# A nanobody against Clostridium thioredoxin

How can a binder grip a surface that mixes an exposed aromatic ring, open stretches of backbone and charged side chains? Rings favor nonpolar cover, backbone needs precisely placed hydrogen-bond partners, and charges need water or a polar neighbor. Here that surface belongs to a Clostridium thioredoxin, and the binder is a nanobody. All structures and binding effects below are predictions, and none has been measured.

Target: MAITELNNDNFKSKVESQEVVLIEFYADWCNVCKQLIEVLEVVAKENSKVKFYKINTEENKALSREYRVLSLPTFLVFKNGEMVEKINGFKPKQEIEQLLEKYI

Starting nanobody: QVQLQESGGGLVQAGGSLRLSCAASGITSSTYVPAWYRQTPGKQRERIAIIEEGGKLKYVDSVKGRFTISRDDAKNTMYLQMNSLIPEDTAVYYCNLAVYENGMWELFWGRGTQVTVSS

The two are predicted to dock like this:
């Protein structure tokens, strides 16, 4: 299941349209970012309560600055439009699932 | 902590050349990915050159064949050689460094250096 790309134009509406949203910030050169995206695709297929997105930091510098994305990968979790988690670095499937349990 | 400083910008006539330098201090890892970005007023910052992990060089089409990114690990410095400059190359140029540590890439930016190409 491919994870949908967000950008500056649709970020706010997508974050606010779902109860729980997870967003990975990535760069095209970042192989560990691609590994995390693959894990998130598996989690997304198994979890219909969380909406998953990705943001290319090179194409969306303003969003990256707004959320102080200073390391890659970084993923954010939003609950009802409010950021509730900011996680730096790769996490395996089980840790992501356990993290999301707090909000679903 | 890593700090980056660009130098070598300035005013140059079309057809001319400049060499930008980016000096890095505070690097504690041998694994890093240097890149150059540029930004014109009113536009988003664009990556124009990168040395990917493993040493592969990539450029955007608009600078390919004219610009060369390189690095000197002994001096912790990266370079952008800019040849055959055109007025459209006028921008603030930023160096960027991604440093791999603790299972993630930490990102660092320089303050930028102005390049102005006159016709």
């Amino acid at each position: 299941m491919a994870i949908t790309e967000l950008n500056n134009d649709n970020f706010k509406s997508k974050v606010e349209s779902q109860e729980v949203v997870l967003i990975e910030f990535y760069a095209d050169w970042c192989n560990v970012c691609k590994q995390l995206i693959e894990v998130l695709e598996v989690v997304a297929k198994e979890n219909s309560k969380v909406k998953f997105y990705k943001i290319n930091t090179e194409e969306n510098k303003a969003l990256s600055r707004e959320y102080r994305v200073l390391s890659l990968p970084t993923f954010l979790v939003f609950k009802n439009g409010e950021m509730v988690e900011k996680i730096n670095g790769f996490k395996p499937k089980q840790e992501i699932e356990q993290l999301l349990e707090k909000y679903i | 902590q890593v700090q980056l400083q660009e130098s070598g910008g300035g005013l140059v006539q079309a057809g001319g050349s400049l060499r930008l330098s980016c000096a890095a201090s505070g690097i504690t890892s041998s694994t890093y990915v240097p890149a150059w970005y540029r930004q014109t007023p009113g536009k988003q910052r664009e990556r124009i050159a990168i040395i990917e992990e493993g040493g592969k060089l990539k450029y955007v089409d608009s600078v390919k064949g004219r610009f060369t990114i390189s690095r000197d690990d002994a001096k912790n410095t990266m370079y952008l050689q800019m040849n055959s400059l055109i007025p459209e190359d006028t921008a603030v140029y930023y160096c960027n460094l991604a440093v791999y540590e603790n299972g993630m890439w930490e990102l660092f930016w320089g303050r930028g250096t102005q390049v102005t190409v006159s016709s």

Numbering runs sequentially along each chain rather than following an antibody scheme. At the start, the nanobody's Ile50, Ala98, Trp105 and Leu107 surround the target's Trp29. Binder residues 105 and 107, in the CDR3 loop, form backbone hydrogen bonds with target Leu72 and Leu70, while framework Arg47 makes a salt bridge with target Glu58.

Each candidate carries mutations in the nanobody and is compared with the incumbent, the best design so far.

## Glu52Ser and Gly103Leu

What follows from Glu52Ser in CDR2 together with Gly103Leu in CDR3?

Computed binding is about unchanged, so the starting design stays. Position 52 only grazes target Trp29, before and after. Leu103 gains packing and a backbone hydrogen bond with target Phe90, and binder Tyr37 meets target Glu58. However, the Arg47 salt bridge disappears and binder Met104 leaves target Ser71, so gains and losses may cancel.

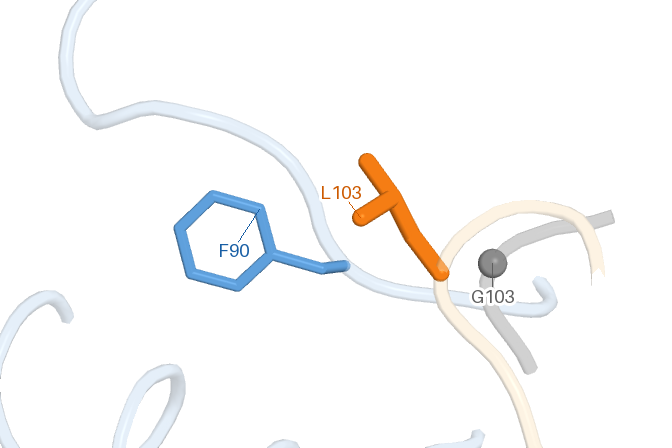
Gly103Leu beside target Phe90, with the old side chain in gray, the new one in orange and target residues in blue. Only one of the repeated predictions is pictured each time, with dashes for its possible hydrogen bonds; the description keeps to bonds found in a majority of the models.

## Ile50Thr and Leu107Val

How does the design fare with Ile50Thr in CDR2 and Leu107Val in CDR3?

The pair is predicted to weaken binding. Both original residues cover target Trp29, and Leu107 also touches Leu70 and Leu72. Smaller replacements plausibly thin this nonpolar cover, but the candidate has no reliable modelled pose, and neither mutation can be blamed alone.

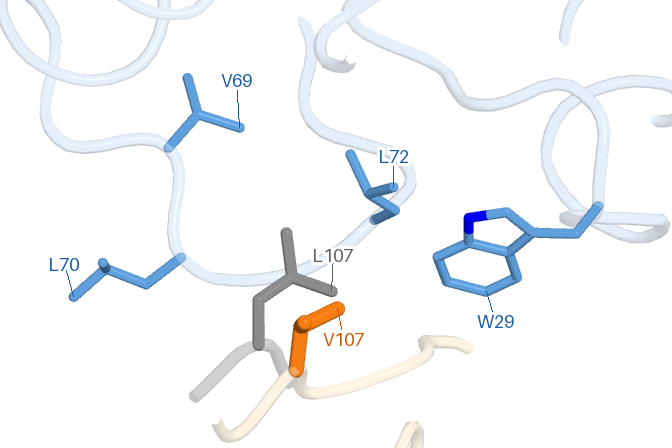
Leu107Val with target Trp29, Val69, Leu70 and Leu72.

## Val33Phe

What does Val33Phe do in CDR1?

Computed binding goes down. Val33 has no consistent target contact in the incumbent, and the candidate's placement is uncertain, so contacts offer no explanation. The larger ring may crowd its neighbors.

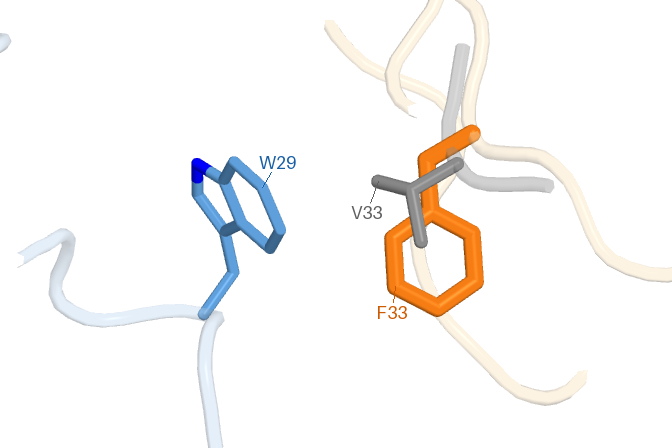
Val33Phe near target Trp29.

## Glu106Ile

What is the effect of Glu106Ile in CDR3?

It is predicted to improve binding, and this candidate becomes the incumbent. Either residue only brushes target Leu70 and Ser71, although binder Tyr37 now packs against target Glu58. The local contacts do not explain the gain. One possibility is that isoleucine, which favors extended backbone, steadies the stretch between the hydrogen-bonding residues 105 and 107.

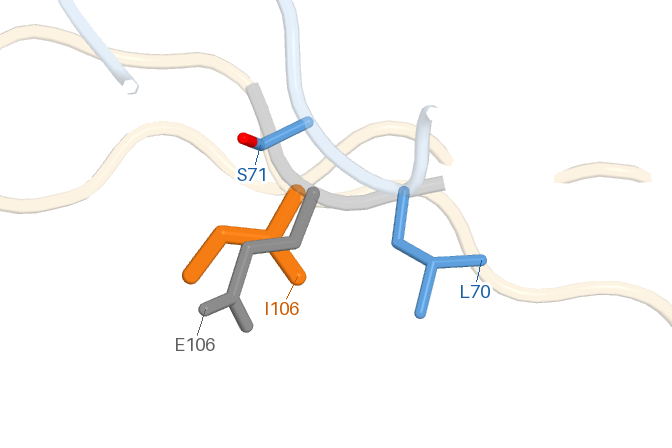
Glu106Ile beside target Leu70 and Ser71.

## Trp105Ile

With Ile106 carried forward, what happens on adding Trp105Ile in CDR3?

Computed binding drops sharply. Trp105 lies against target Trp29 and bonds through its backbone to Leu72, whereas the isoleucine candidate finds no dependable pose. Being hydrophobic seems insufficient here, perhaps because a branched side chain cannot replace a flat ring.

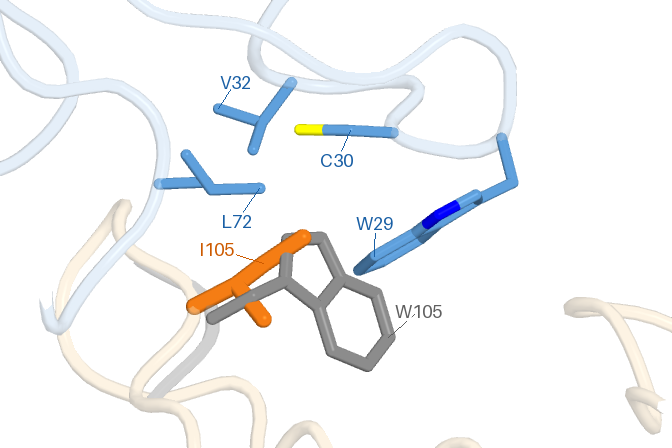
Trp105Ile with target Trp29, Cys30, Val32 and Leu72.

## Met104Thr and Trp105Ile

What if Trp105Ile is accompanied by Met104Thr next door?

The combination is predicted to impair binding severely, and its pose is unresolved. Besides removing the ring at 105, it shortens a side chain that spans target Ser71, Asn88 and Gly89. Since Trp105Ile alone already causes a large decline, this says little about threonine.

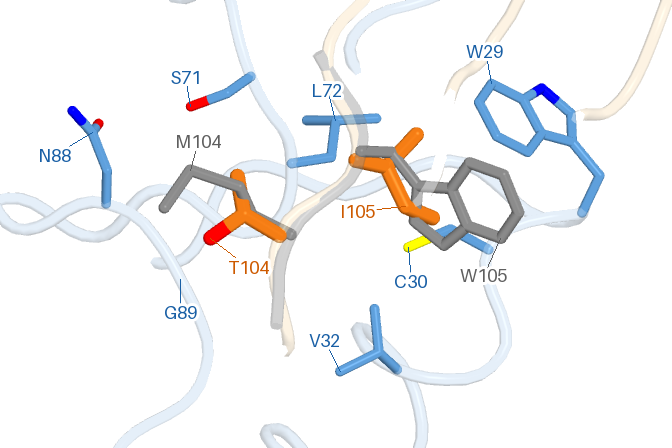
Trp105Ile and Met104Thr with target Trp29, Cys30, Val32, Ser71, Leu72, Asn88 and Gly89.

## Ile50Phe

How does CDR2 respond to Ile50Phe?

Computed binding goes down steeply. Ile50 rests against target Trp29, but with phenylalanine the complex cannot be modelled with confidence. A rigid ring may fit poorly in the space isoleucine fills.

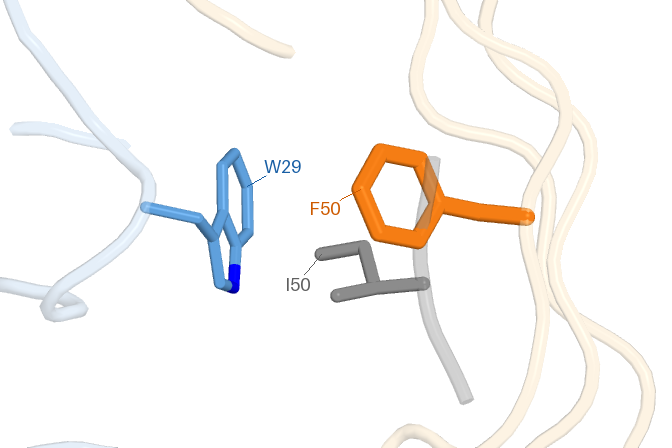
Ile50Phe beside target Trp29.

## Leu107Tyr

Does Leu107Tyr in CDR3 make a difference?

Predicted binding holds roughly level, and the incumbent remains. Tyrosine keeps the packing against target Trp29 and Leu72 and the backbone hydrogen bond to Leu70, but no longer packs against Leu70. Elsewhere, binder Glu53 settles against target Asn31 and bonds to its backbone. Position 107 apparently has room for a ring.

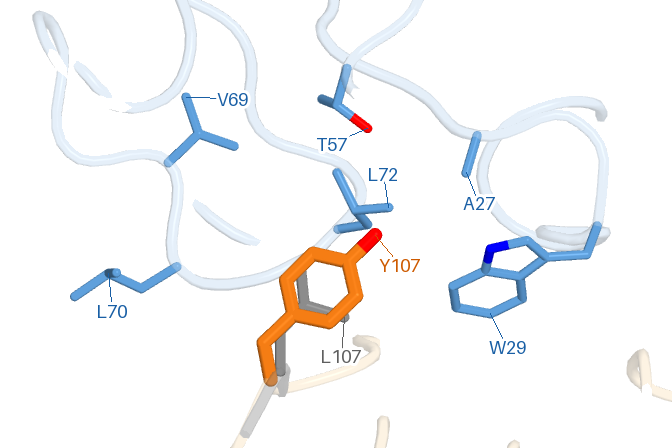
Leu107Tyr with target Ala27, Trp29, Thr57, Val69, Leu70 and Leu72.

## Glu53Arg and Ile106Thr

What comes of pairing Glu53Arg in CDR2 with Ile106Thr in CDR3?

Together they are predicted to weaken binding greatly, leaving no trustworthy pose. In the incumbent, Glu53 hydrogen-bonds to target Asn31, and Ile106 skims Leu70 and Ser71. Arginine reverses the charge and cannot accept a hydrogen bond through its side chain, while threonine adds polarity. Either could contribute.

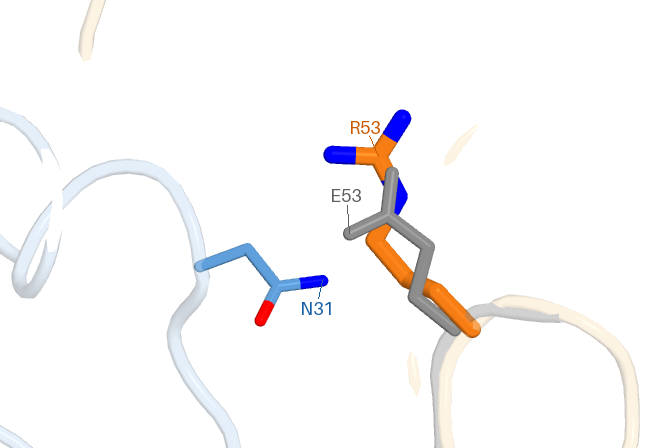
Glu53Arg near target Asn31, with the candidate laid onto the incumbent's pose.

## Gly103Tyr and Leu107Ala

How do Gly103Tyr and Leu107Ala, both in CDR3, affect the design?

Computed binding falls a long way, and no clear pose emerges. Tyrosine adds bulk where glycine lightly touches target Val32, Pro73, Gly89 and Phe90. Alanine removes most of a side chain that meets Trp29, Leu70 and Leu72. Crowding and lost packing are both plausible.

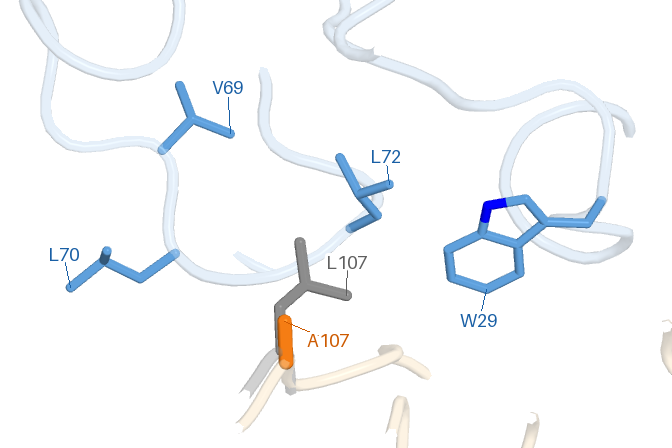
Leu107Ala with target Trp29, Val69, Leu70 and Leu72.

## Met104Phe

Where does Met104Phe in CDR3 leave the design?

It is predicted to impair binding. Phenylalanine keeps methionine's contacts with target Ser71 and Gly89 but loses Asn88. A flexible chain may follow this surface better than a ring can.

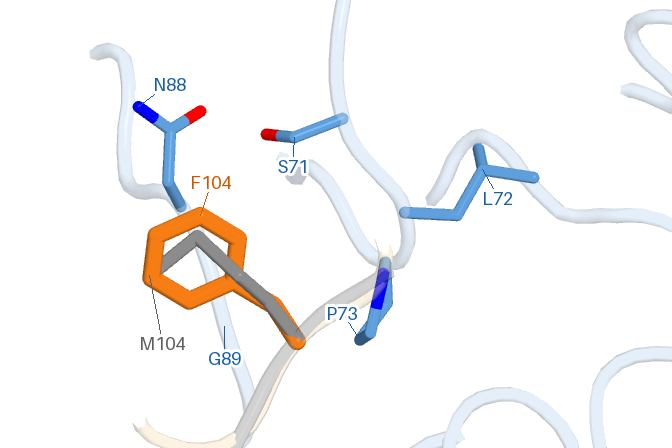
Met104Phe with target Ser71, Leu72, Pro73, Asn88 and Gly89.

## Tyr100Leu

What results from Tyr100Leu in CDR3?

Computed binding goes down. Tyrosine just reaches target Val32, while leucine makes no lasting target contact. So light a touch hardly explains the decline, and the ring may also support the loop's shape.

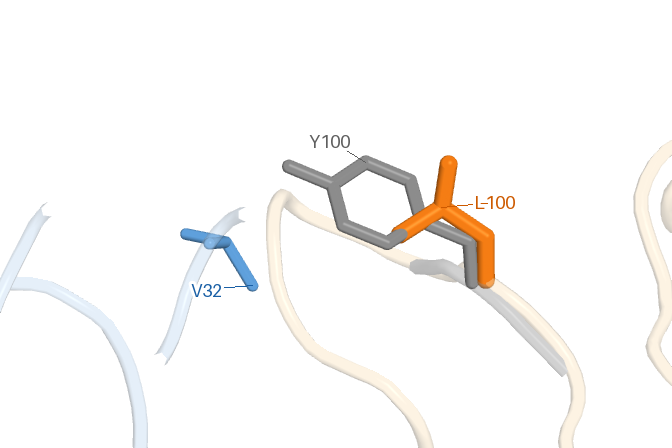
Tyr100Leu near target Val32.

## Ile50Tyr

What does Ile50Tyr bring to CDR2?

The mutation is predicted to weaken binding. Tyr50 gives up isoleucine's contact with target Trp29. Binder Glu52 also loses its packing there, while Arg47 gains some. As with phenylalanine, a ring at 50 seems a poor fit.

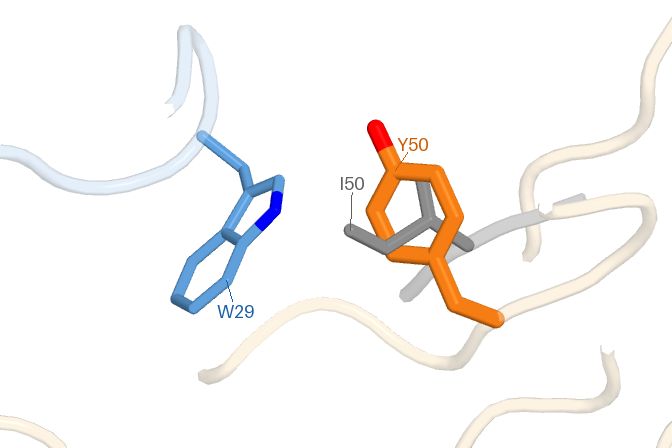
Ile50Tyr near target Trp29.

## Gly103Asn and Trp105Phe

What happens when CDR3 takes Gly103Asn and Trp105Phe?

Computed binding goes up substantially, making this candidate the incumbent. Asn103 packs against target Phe90 and forms a backbone hydrogen bond with it, both of which glycine lacks. Phe105 keeps the Trp29 contact and the Leu72 backbone bond while adding Cys30 and Val32. Binder Tyr100 now packs against Val32 too.

The smaller ring may let the loop sit closer, but the credit cannot be divided. The earlier Leu103 candidate makes the same Phe90 contacts without a net gain.

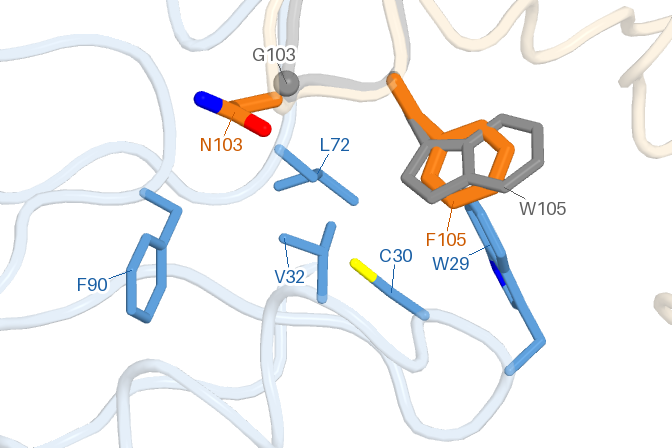
Trp105Phe and Gly103Asn with target Trp29, Cys30, Val32, Leu72 and Phe90.

## Ala98Met and Met104Gln

With Asn103, Phe105 and Ile106 in place, what do Ala98Met and Met104Gln do in CDR3?

They are predicted to impair binding. Gln104 retains the packing against target Ser71, Asn88 and Gly89 and adds a hydrogen bond to Ser71. Met98 touches target Trp29 as alanine does, but binder Val33 and Leu107 lose contact with that ring. The longer side chain may displace them, though neither mutation is tested alone.

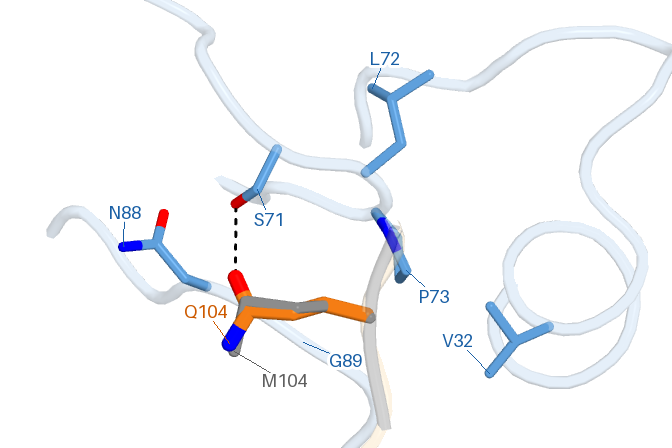
Met104Gln with target Val32, Ser71, Leu72, Pro73, Asn88 and Gly89.

## Met104Arg and Phe105Gly

What is the outcome of Met104Arg with Phe105Gly in CDR3?

Computed binding goes down heavily, with no credible pose. Glycine removes the ring touching target Trp29, Cys30 and Val32, and may loosen the backbone that pairs with Leu72. Arginine brings a charge to the position facing Ser71, Asn88 and Gly89. The missing ring is a likely cause, but arginine may share the blame.

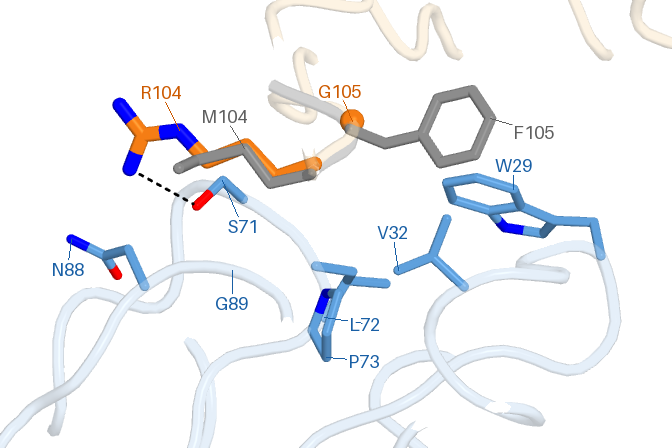
Met104Arg and Phe105Gly with target Trp29, Val32, Ser71, Leu72, Pro73, Asn88 and Gly89.

## Ile50Val and Glu52Asp

How much do Ile50Val and Glu52Asp change matters in CDR2?

The pair is predicted to weaken binding markedly, though each side chain loses only one carbon. Asp52 still packs against target Trp29, but Val50 scarcely reaches it, and binder Arg47 loses its salt bridge to target Glu58. Binder Glu53 gains packing and a bond to the backbone of target Asn31, apparently too little to compensate.

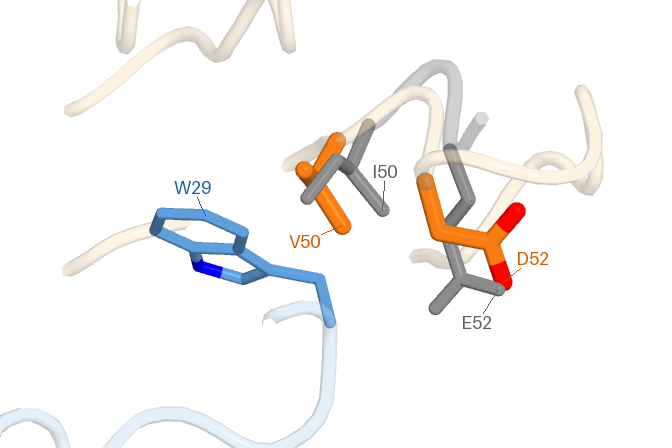
Glu52Asp and Ile50Val beside target Trp29.

## What this target wants

The best design carries Gly103Asn, Trp105Phe and Glu106Ile. Its computed binding is far stronger than the starting design's, and its interface is modelled with confidence.

Final nanobody: QVQLQESGGGLVQAGGSLRLSCAASGITSSTYVPAWYRQTPGKQRERIAIIEEGGKLKYVDSVKGRFTISRDDAKNTMYLQMNSLIPEDTAVYYCNLAVYENNMFILFWGRGTQVTVSS

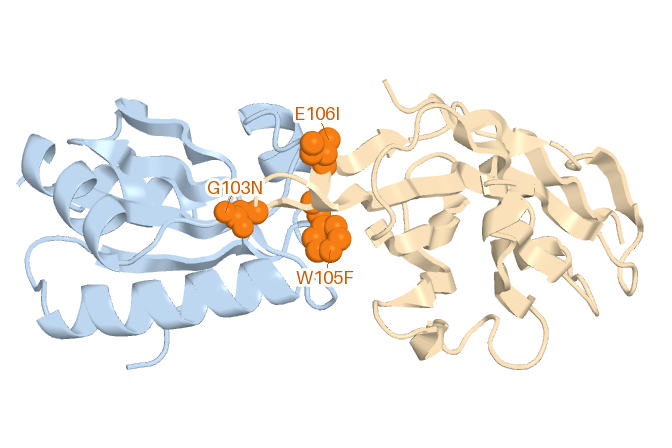
The final complex, with the target in pale blue, the binder in pale orange and side chains that differ from the start as orange spheres.

The predictions favor a close-fitting enclosure of target Trp29, built from binder Val33, Ile50, Glu52, Ala98, Phe105 and Leu107. Position 50 does best with isoleucine, 105 with an aromatic ring, and 107 with leucine or tyrosine.

They also favor a CDR3 whose backbone bonds to target Phe90, Leu72 and Leu70 through binder positions 103, 105 and 107. Asparagine at 103 is favored in combination with Phe105, alongside flexible methionine at 104, isoleucine at 106 and Tyr100 against target Val32. Among the polar contacts, binder Glu53 bonds to target Asn31, while binder Tyr37 and Arg47 engage target Glu58.

The predictions argue against phenylalanine at 33 or 104, either tested ring at 50, leucine at 100, and losing the ring at 105. Smaller residues at 50 or 107, a longer one at 98 and a positive charge at 53 also look unfavorable, though each appears only alongside another mutation.